Designing a nanobody against frog profilin

A largely helical protein surface poses an awkward chemical problem: a binder has to strip water from charged and polar groups, replace their lost hydrogen bonds, and fit the hydrophobic side chains lying among them. The target here was profilin, an actin-binding protein, from a frog of the Neobatrachia. The binder was a nanobody, with both chains numbered sequentially and no antibody numbering scheme applied. Nothing was measured in a laboratory: all structures and outcomes were computed.

Target sequence: MSWNDYINNFVDGTVCTDAVILSLSPPHGVWAGHSSGNLCSVTAQEITPLISKDRNQLFINGIVLGGVKCSVLRDLWNEDSQQCLDARTKSSDGGTTFNIHMVRTNQAIVILKGGNGIHGGQLSQKCFDTIKYLRGVGY

Starting nanobody: EVQLVESGGGLVQAGESLRLSCAASGSTSGLTMMGWYRQPPGKQREGVAAIFSRGLIAYAESVKGRFAISKANAKNTVYLQMNSLRPEDTAVYYCKVSRGYDGYWGQGTQVTVSS

The predicted pose of the binder on its target:
């Protein structure tokens, strides 16, 4: 089993166009990412606010992922049955924005980027059974 | 709306093999995952192996190299070939299938591996 196989399972080019898997624990090393996307360029500095206790700052300041600014739409990170966060990329020039779905497991953070017109629920549904399996095997 | 029937469990000696099967019936179109979980005596249920619709095959580390999962698409049946069985593989083995958020479980089949 390789982590690249999980990326290939997520990225279908329509519902999900980019993905990354990284360590939940600092220094938040990237385990795998879609090579032509920007999420694989995510940094520990970008991830550190995501795991902070001060959740209100995420809504005020937004987050940055692979250099792309995002607004936080919904924060269920500390909800035991969800452990996820939804965001949307920002556009400085009125261009297309995309939904982001982020999920934590015991050991990992998985981030998915939606294609044009894809809702956050479609991203959640796309990865739900795979994430549940990862949790079931201890990751 | 999906019914699962497991078979193939039993009592075997350490080092022997078993093959589990799980037949899915009912509303089986659009399934995104088929796989196996197990519950060892006195422990929580844990994942064993899964096949996902885009071709990902994943195994728990404890069974990698010993177990093989496969699927017969025409029969809506998933198999688990369990080789080089060990006493710690003793568990009730459950088939699971998913369609997005919806998961369906079989009733379980007992596998007992004696030393």
């Amino acid at each position: 089993m390789s982590w690249n196989d999980y990326i290939n399972n997520f990225v279908d080019g329509t519902v999900c166009t980019d993905a990354v898997i990284l360590s939940l624990s600092p220094p938040h090393g990237v385990w795998a990412g879609h090579s032509s996307g920007n999420l694989c360029s995510v940094t520990a500095q970008e991830i550190t606010p995501l795991i902070s206790k001060d959740r209100n700052q995420l809504f005020i300041n937004g987050i940055v992922l692979g250099g792309v600014k995002c607004s936080v739409l919904r924060d269920l990170w500390n909800e035991d049955s969800q452990q996820c966060l939804d965001a949307r990329t920002k556009s400085s020039d009125g261009g297309t924005t995309f939904n982001i779905h982020m999920v934590r497991t015991n050991q990992a953070i998985v981030i998915l980027k939606g294609g044009n017109g894809i809702h956050g629920g479609q991203l959640s549904q796309k990865c739900f059974d795979t994430i549940k399996y990862l949790r079931g095997v201890g990751y | 709306e999906v019914q699962l029937v497991e078979s193939g469990g039993g009592l075997v000696q350490a080092g022997e093999s078993l093959r589990l099967s799980c037949a899915a019936s009912g509303s089986t179109s659009g399934l995104t995952m088929m796989g196996w979980y197990r519950q060892p005596p006195g422990k929580q249920r844990e994942g064993v192996a899964a096949i996902f619709s885009r071709g990902l095959i994943a195994y728990a580390e404890s069974v990698k190299g010993r177990f093989a999962i496969s699927k017969a698409n025409a029969k809506n049946t998933v198999y688990l070939q369990m080789n080089s069985l060990r006493p710690e593989d003793t568990a009730v083995y459950y088939c699971k299938v998913s369609r997005g958020y919806d998961g369906y479980w079989g009733q379980g089949t007992q596998v007992t591996v004696s030393s």

In the starting model, the nanobody lay across two stretches of the target, one near the N terminus (Asp5 to Asp12) and a helix near the C terminus (Gly121 to Tyr133). All three binding loops, CDR1, CDR2 and CDR3, took part, along with some framework backbone. Each mutant was built from, and compared with, the best design up to that point, called the reference. Below, swapped residues belong to the nanobody and the residues they touch belong to the target.

1. The first mutant combined F52Y in CDR2 with K96T in CDR3. Phe52 had packed on Asp129, Thr130 and Tyr133, while Lys96 only grazed Lys132. Here was the computed call for the pair: binding was sharply down. The complex could not be modelled with confidence, and the starting design remained the reference. A hydroxyl added to a tightly packed ring can cost room and desolvation energy, but either swap could have been responsible.

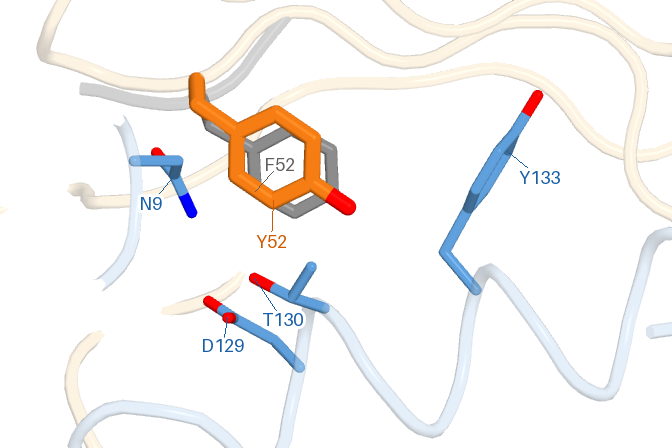
F52Y overlaid on the earlier pose near target Asn9, Asp129, Thr130 and Tyr133, with the old side chain gray, the new one orange and target residues blue. The close-ups each come from a single predicted structure, whose polar contacts are dashed; the text goes by what most predictions agree on, which may be fewer bonds.

2. Next came T32N in CDR1 with G103E in CDR3. Thr32 had hydrogen-bonded to Asp129, and Gly103 had no lasting contact. Predicted binding strength seemed higher than for the reference, so both swaps were carried forward. Asn32 kept the hydrogen bond and also packed on Asp129, while Glu103 formed a salt bridge with Lys132. The nanobody's framework gained contacts with Tyr133 and Val137, though its Met33 and Phe52 came off Asp129 and its Tyr101 lost a bond to Gly121. Both new side chains complemented a target charge, and the credit could not be divided.

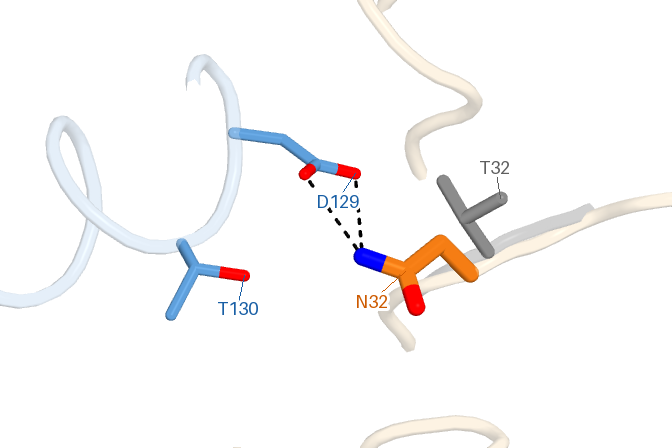
T32N beside target Asp129 and Thr130.

3. R54A shortened a CDR2 arginine that had hydrogen-bonded to the backbone of Asn8, Asn9 and Val11 and packed on Asn9 and Asp12, close to the like charge of Lys126. Against the target, this mutant was predicted to perform far worse than the reference. No reliable pose emerged. Alanine removed the repulsion, but those backbone bonds were probably worth much more than that relief.

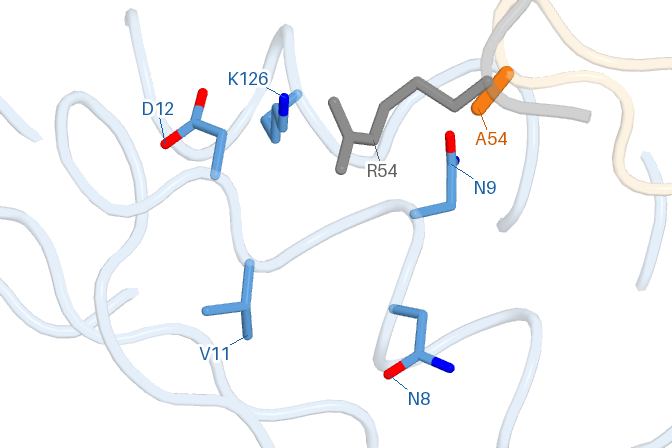
R54A with target Asn8, Asn9, Val11, Asp12 and Lys126.

4. R54I put a branched hydrocarbon in place of the same arginine, with its backbone partners and its packing on Asn9 and Asp12. For modelled binding, the swap was very harmful. Again the nanobody had no dependable placement. Hydrophobic bulk was apparently no substitute for reach and hydrogen-bond donors, since isoleucine's side chain has nothing to offer a backbone carbonyl.

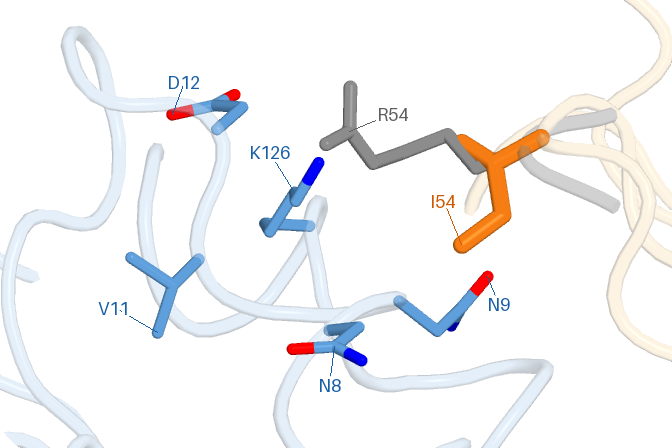
R54I overlaid on the earlier pose near target Asn8, Asn9, Val11, Asp12 and Lys126.

5. G100T and Y101I changed neighbours in CDR3. Gly100 had brushed Gln125, Phe128 and Asp129. Tyr101 had packed on Ser124, Gln125 and Phe128, hydrogen-bonding to Ser124 and the Gln125 backbone. What the pair did, basically, was greatly reduce predicted binding. The pose became uncertain. Losing a ring and its hydroxyl could have done this, as could crowding the glycine position.

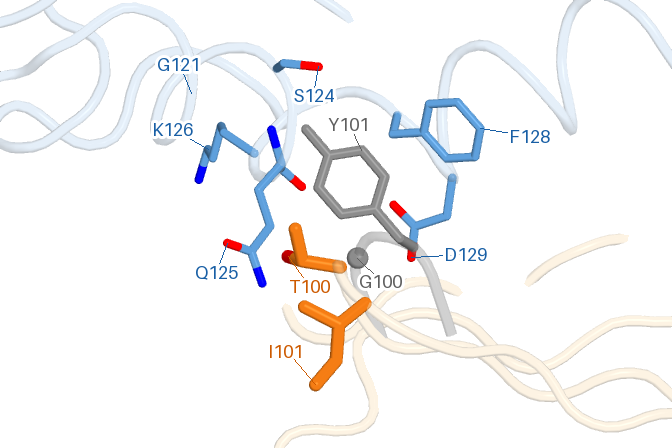
G100T and Y101I overlaid on the earlier pose near target Ser124, Gln125, Phe128 and Asp129.

6. A58P altered a CDR2 alanine that had packed on Tyr133 and bonded to it through the backbone. The computed call was that binding went up, and this mutant became the reference. Pro58 kept both interactions. The nanobody's Met33 now packed on Tyr133 too, while its Ala60 left Val137. Proline restricts backbone motion and presents a small nonpolar ring, so it may have steadied the surface facing the tyrosine.

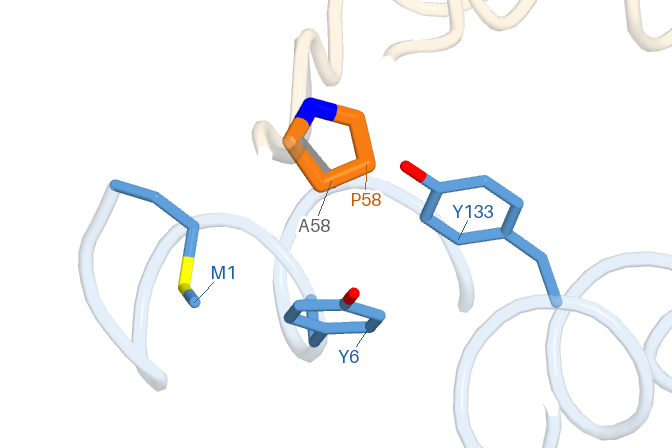
A58P with target Met1, Tyr6 and Tyr133.

7. F52V replaced the CDR2 ring then resting on Thr130 and Tyr133. Binding strength in the model seemed far lower than for the reference. The nanobody adopted a different pose, with Val52 only skimming the target's Phe59. Valine was probably too short to supply the broad packing surface that helped hold the original arrangement.

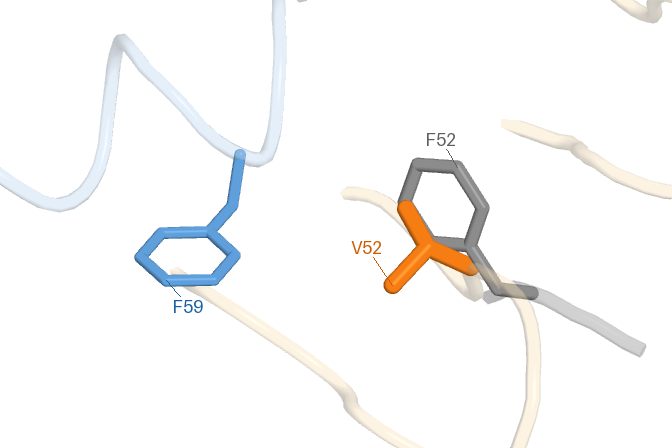
F52V near target Phe59, with the two nanobodies superimposed.

8. R54K kept the positive charge of the arginine that had bonded to the Asn8, Asn9 and Val11 backbone and packed on Asn9 and Asp12. This mutant was predicted to perform worse than the reference. Lys54 still bonded to Asn8 and Val11, packed on Asn9 and sat near Lys126, but lost the Asn9 bond and the Asp12 packing. The nanobody's Met33 also left Tyr133. The drop was smaller than with alanine or isoleucine, suggesting that a long donor did part of the job and arginine's broad guanidinium group did it best.

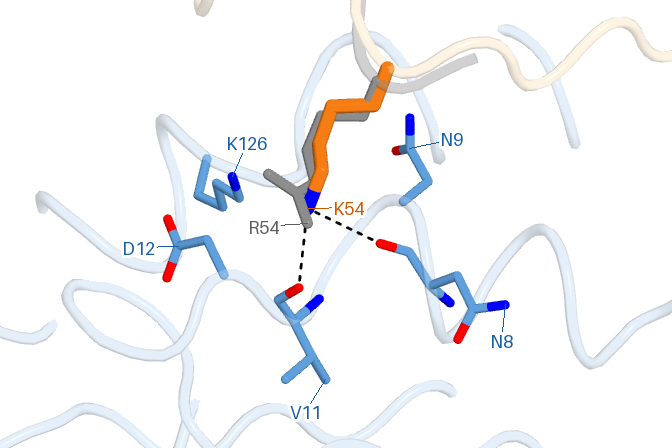
R54K with target Asn8, Asn9, Val11, Asp12 and Lys126.

9. E103L exchanged the CDR3 glutamate, salt-bridged to Lys132, for a hydrophobic residue of similar size. For predicted binding, this was highly detrimental. No convincing complex was found. The missing salt bridge was unlikely to be the whole story, because the starting design had docked with glycine here. Leucine may also have hindered solvation of the lysine or suited the loop poorly.

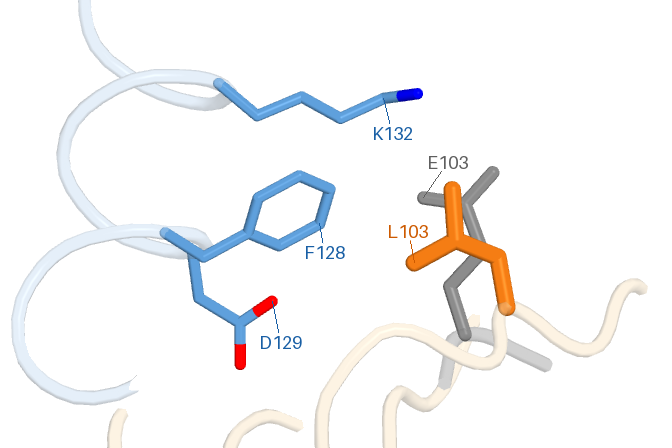
E103L with target Phe128, Asp129 and Lys132.

10. N32K introduced a positive charge where Asn32 of CDR1 had hydrogen-bonded to and packed on Asp129. In essence, the swap cut modelled binding severely. Lys32 made only glancing contact with Gln125 and Asp129, with no salt bridge. The nanobody's Met33 and Tyr37 left Tyr133 and its Ser98 left Asp129, despite regained contacts at its Val48 and Phe52. Threonine and asparagine had both bonded here, so lysine was probably too long: opposite charges still need a suitable geometry.

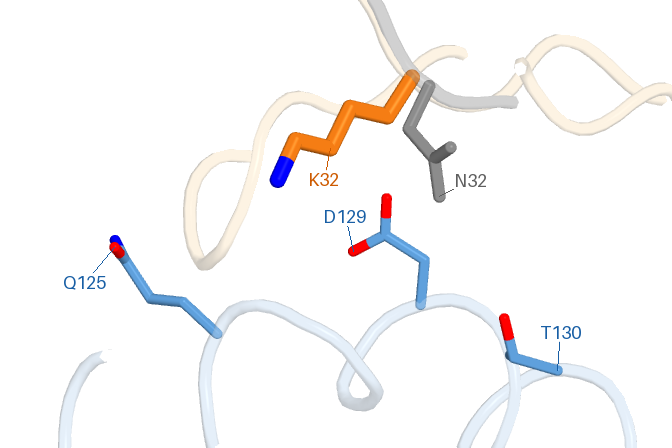
N32K with target Gln125, Asp129 and Thr130.

11. A50F enlarged a CDR2 alanine that had packed on Tyr133. The call from the calculation was that binding stayed about flat, and the reference was retained. Phe50 still packed on Tyr133, while the nanobody's Asn32 gained a bond to Thr130 and its Phe52 reached Asn9. Its Tyr37 and Ala49 lost hold of Tyr133, and its Gly47 lost a backbone bond to Gly136. The ring seemed to trade framework contacts for loop contacts of similar value.

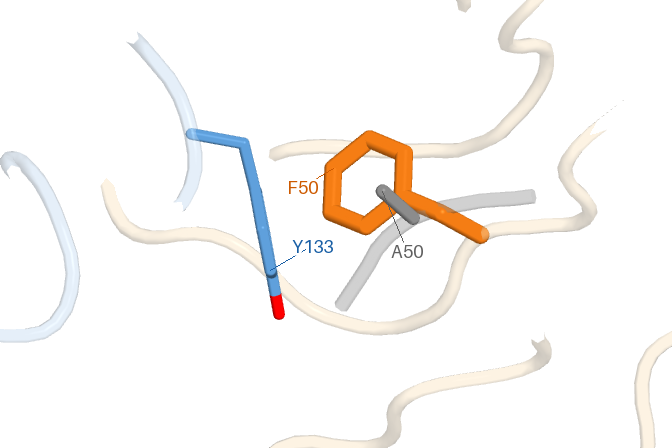
A50F beside target Tyr133.

12. M33F in CDR1 was paired with P58A in CDR2. Both old residues had packed on Tyr133, and Pro58 had also bonded to it through the backbone. Computed binding strength appeared much lower than for the reference, and the complex had no trustworthy pose. Earlier designs had docked with Ala58, which cast suspicion on the rigid ring replacing flexible methionine, although M33F was not tested alone.

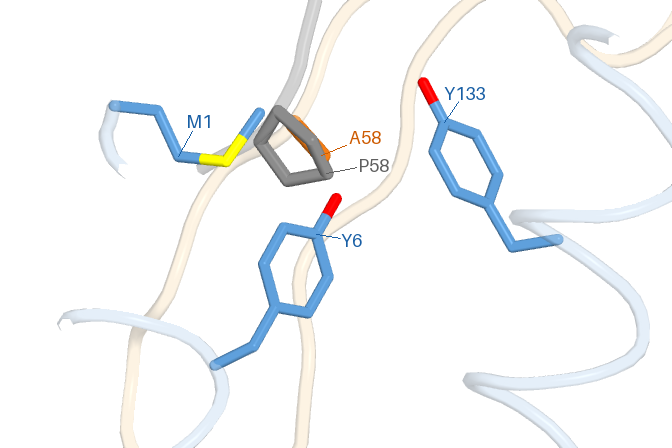
P58A with target Met1, Tyr6 and Tyr133.

13. A50I placed a branched aliphatic side chain where Ala50 had packed on Tyr133. Against the target, the mutant was predicted to outperform the reference, and it took over that role. Ile50 packed on Tyr133. The surrounding gains and losses matched those with phenylalanine, except that the nanobody's Met33 also packed on Asp129. Isoleucine may have filled the space more comfortably than a ring, though such similar contacts only partly explained the difference.

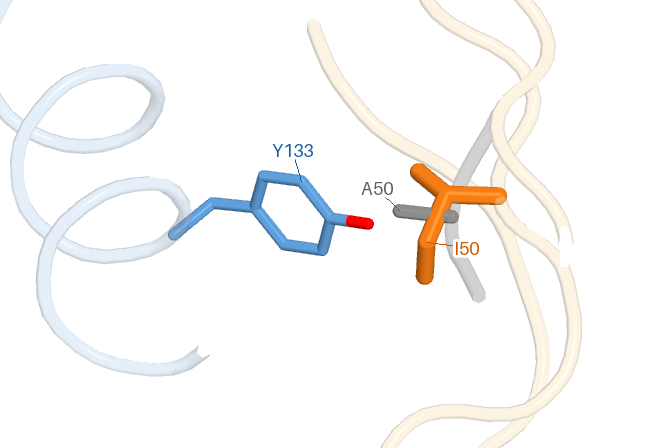
A50I beside target Tyr133.

14. M33F was combined with R99K in CDR3. Met33 had packed on Asp129 and Tyr133, while Arg99 lightly touched Gln125 and Asp129. For modelled binding, the combination was very damaging. The nanobody moved to another pose, with Phe33 on the target's Phe59 and Leu73 and Lys99 making no persistent contact. Both mutants containing Phe33 had now lost the original pose, hinting at a poor fit, but each carried a second swap.

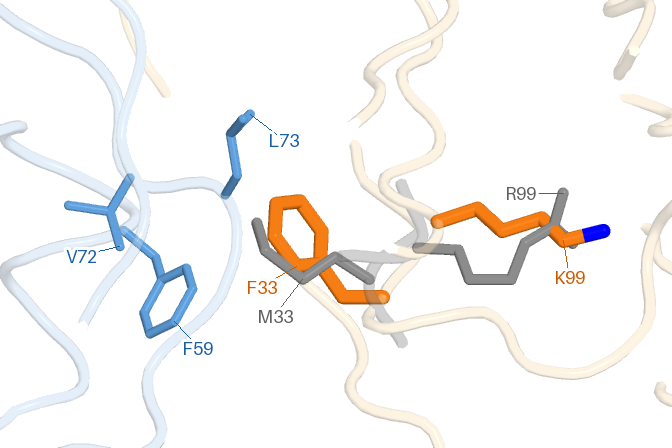
M33F and R99K near target Phe59, Val72 and Leu73, with the two nanobodies superimposed.

15. G100I added a side chain where the CDR3 glycine had just grazed Gln125, Phe128 and Asp129. What it did was steeply reduce expected binding. No pose could be assigned confidently. Glycine permits close approach and unusual backbone angles, and a branched residue might have prevented either. The same reasoning fitted the earlier mutant containing Thr100.

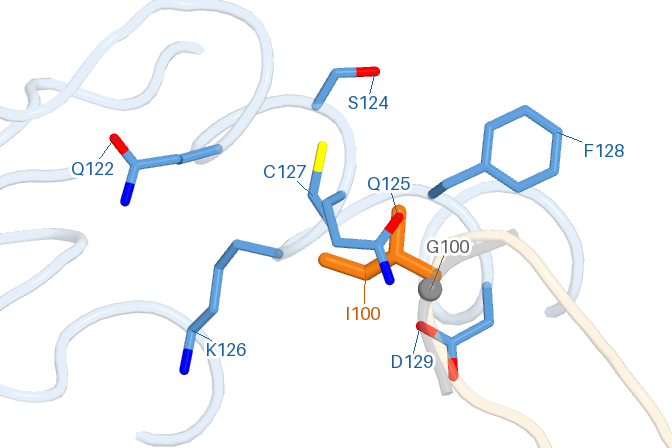
G100I overlaid on the earlier pose near target Gln125, Phe128 and Asp129.

16. N32G and P58G stripped side chains from CDR1 and CDR2. Asn32 had bonded to Asp129 and Thr130 and packed on Asp129, while Pro58 had packed on Met1 and Tyr133. The computed verdict was that binding fell a long way. The nanobody's position was left unresolved. The glycines removed contacts and probably loosened both loops, but their separate costs were unknown.

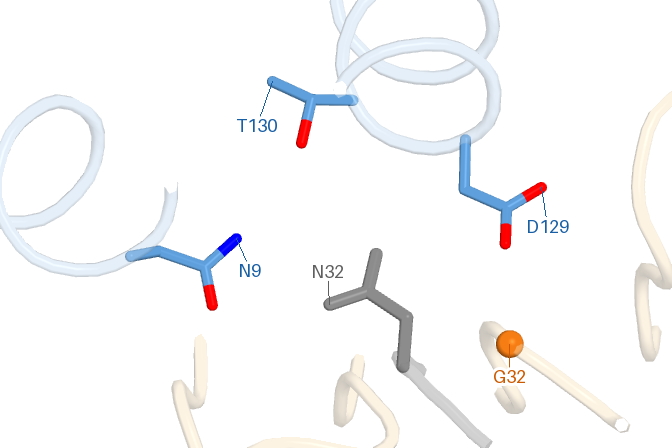
N32G with target Asn9, Asp129 and Thr130.

17. F52L substituted an aliphatic side chain for the CDR2 ring, which by then packed on Asn9, Thr130 and Tyr133. Predicted binding strength seemed far below that of the reference, with no credible docking arrangement. Taken with the valine and tyrosine mutants, this suggested a need for phenylalanine's particular shape, beyond hydrophobicity alone.

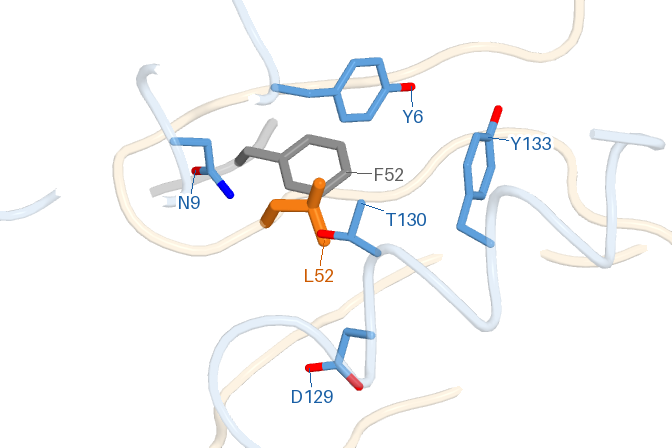
F52L with target Tyr6, Asn9, Asp129, Thr130 and Tyr133.

18. R99I replaced the CDR3 arginine that had made only faint contact with Gln125 and Asp129. The mutant was predicted to perform much worse than the reference. Ile99 found no stable partner. The nanobody's Asn32 lost its Asp129 packing and Thr130 bond, and its Met33 left Tyr133. Its Phe52 gained Asp129, and its Arg54 bonded to the Asn9 backbone but neared Lys126. Arg99's own contacts did not explain so large a drop; it may have supported the loop or offered favorable charge near Asp129.

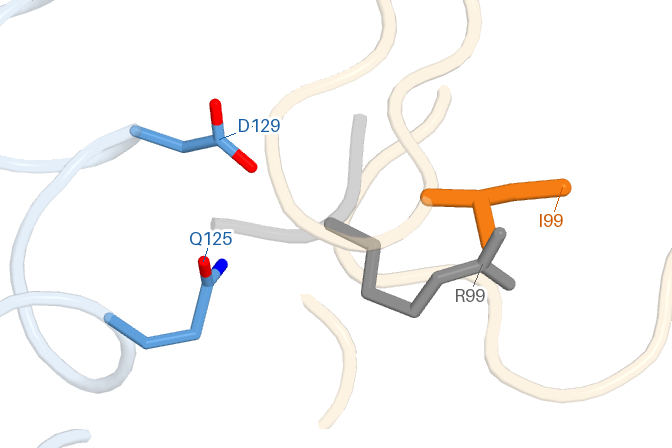
R99I with target Gln125 and Asp129.

The best design overall was mutant 13, carrying T32N, A50I, A58P and G103E. It had a confidently modelled interface and was predicted to bind far better than the starting nanobody.

Final nanobody: EVQLVESGGGLVQAGESLRLSCAASGSTSGLNMMGWYRQPPGKQREGVAIIFSRGLIPYAESVKGRFAISKANAKNTVYLQMNSLRPEDTAVYYCKVSRGYDEYWGQGTQVTVSS

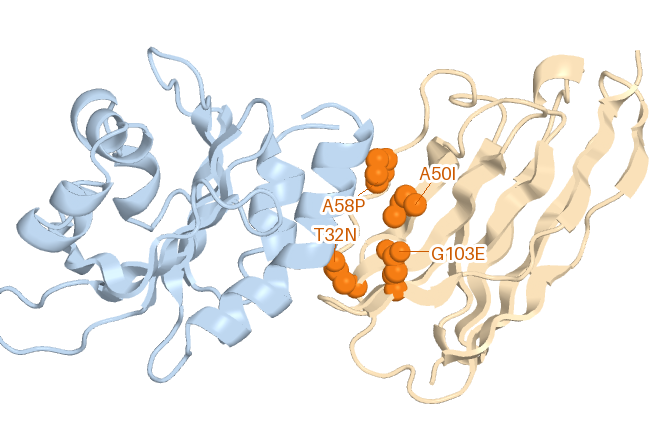
The final complex, with the target pale blue, the nanobody pale orange and the side chains of T32N, A50I, A58P and G103E as orange spheres.

For this target, the predictions favored a nonpolar cluster around its Tyr133, built from the nanobody's Met33, Ile50, Phe52 and Pro58. Position 52 wanted phenylalanine, position 50 did best with a medium-sized branched side chain, and position 58 with proline. The nanobody's Leu56, never varied, extended the packing onto the target's Met1, Asp5 and Tyr6.

Around that cluster, the predictions favored polar groups of the right length. Arginine at 54 reached the target's backbone at Asn8 and Val11. A compact hydrogen-bonding residue at 32 met the target's Asp129 and Thr130, with the nanobody's Ser98 also bonding to Asp129. Glutamate at 103 paired with the target's Lys132, and tyrosine at 101 covered the target's Ser124, Gln125 and Phe128, although swaps at those two positions were not always isolated.

The models argued against aliphatic replacements at 52, 54, 99 and 103, lysine at 32, branched side chains at 100 and, less certainly, phenylalanine at 33. They also favored keeping the nanobody's Arg99 and Gly100, which hardly touched the target yet proved costly to replace.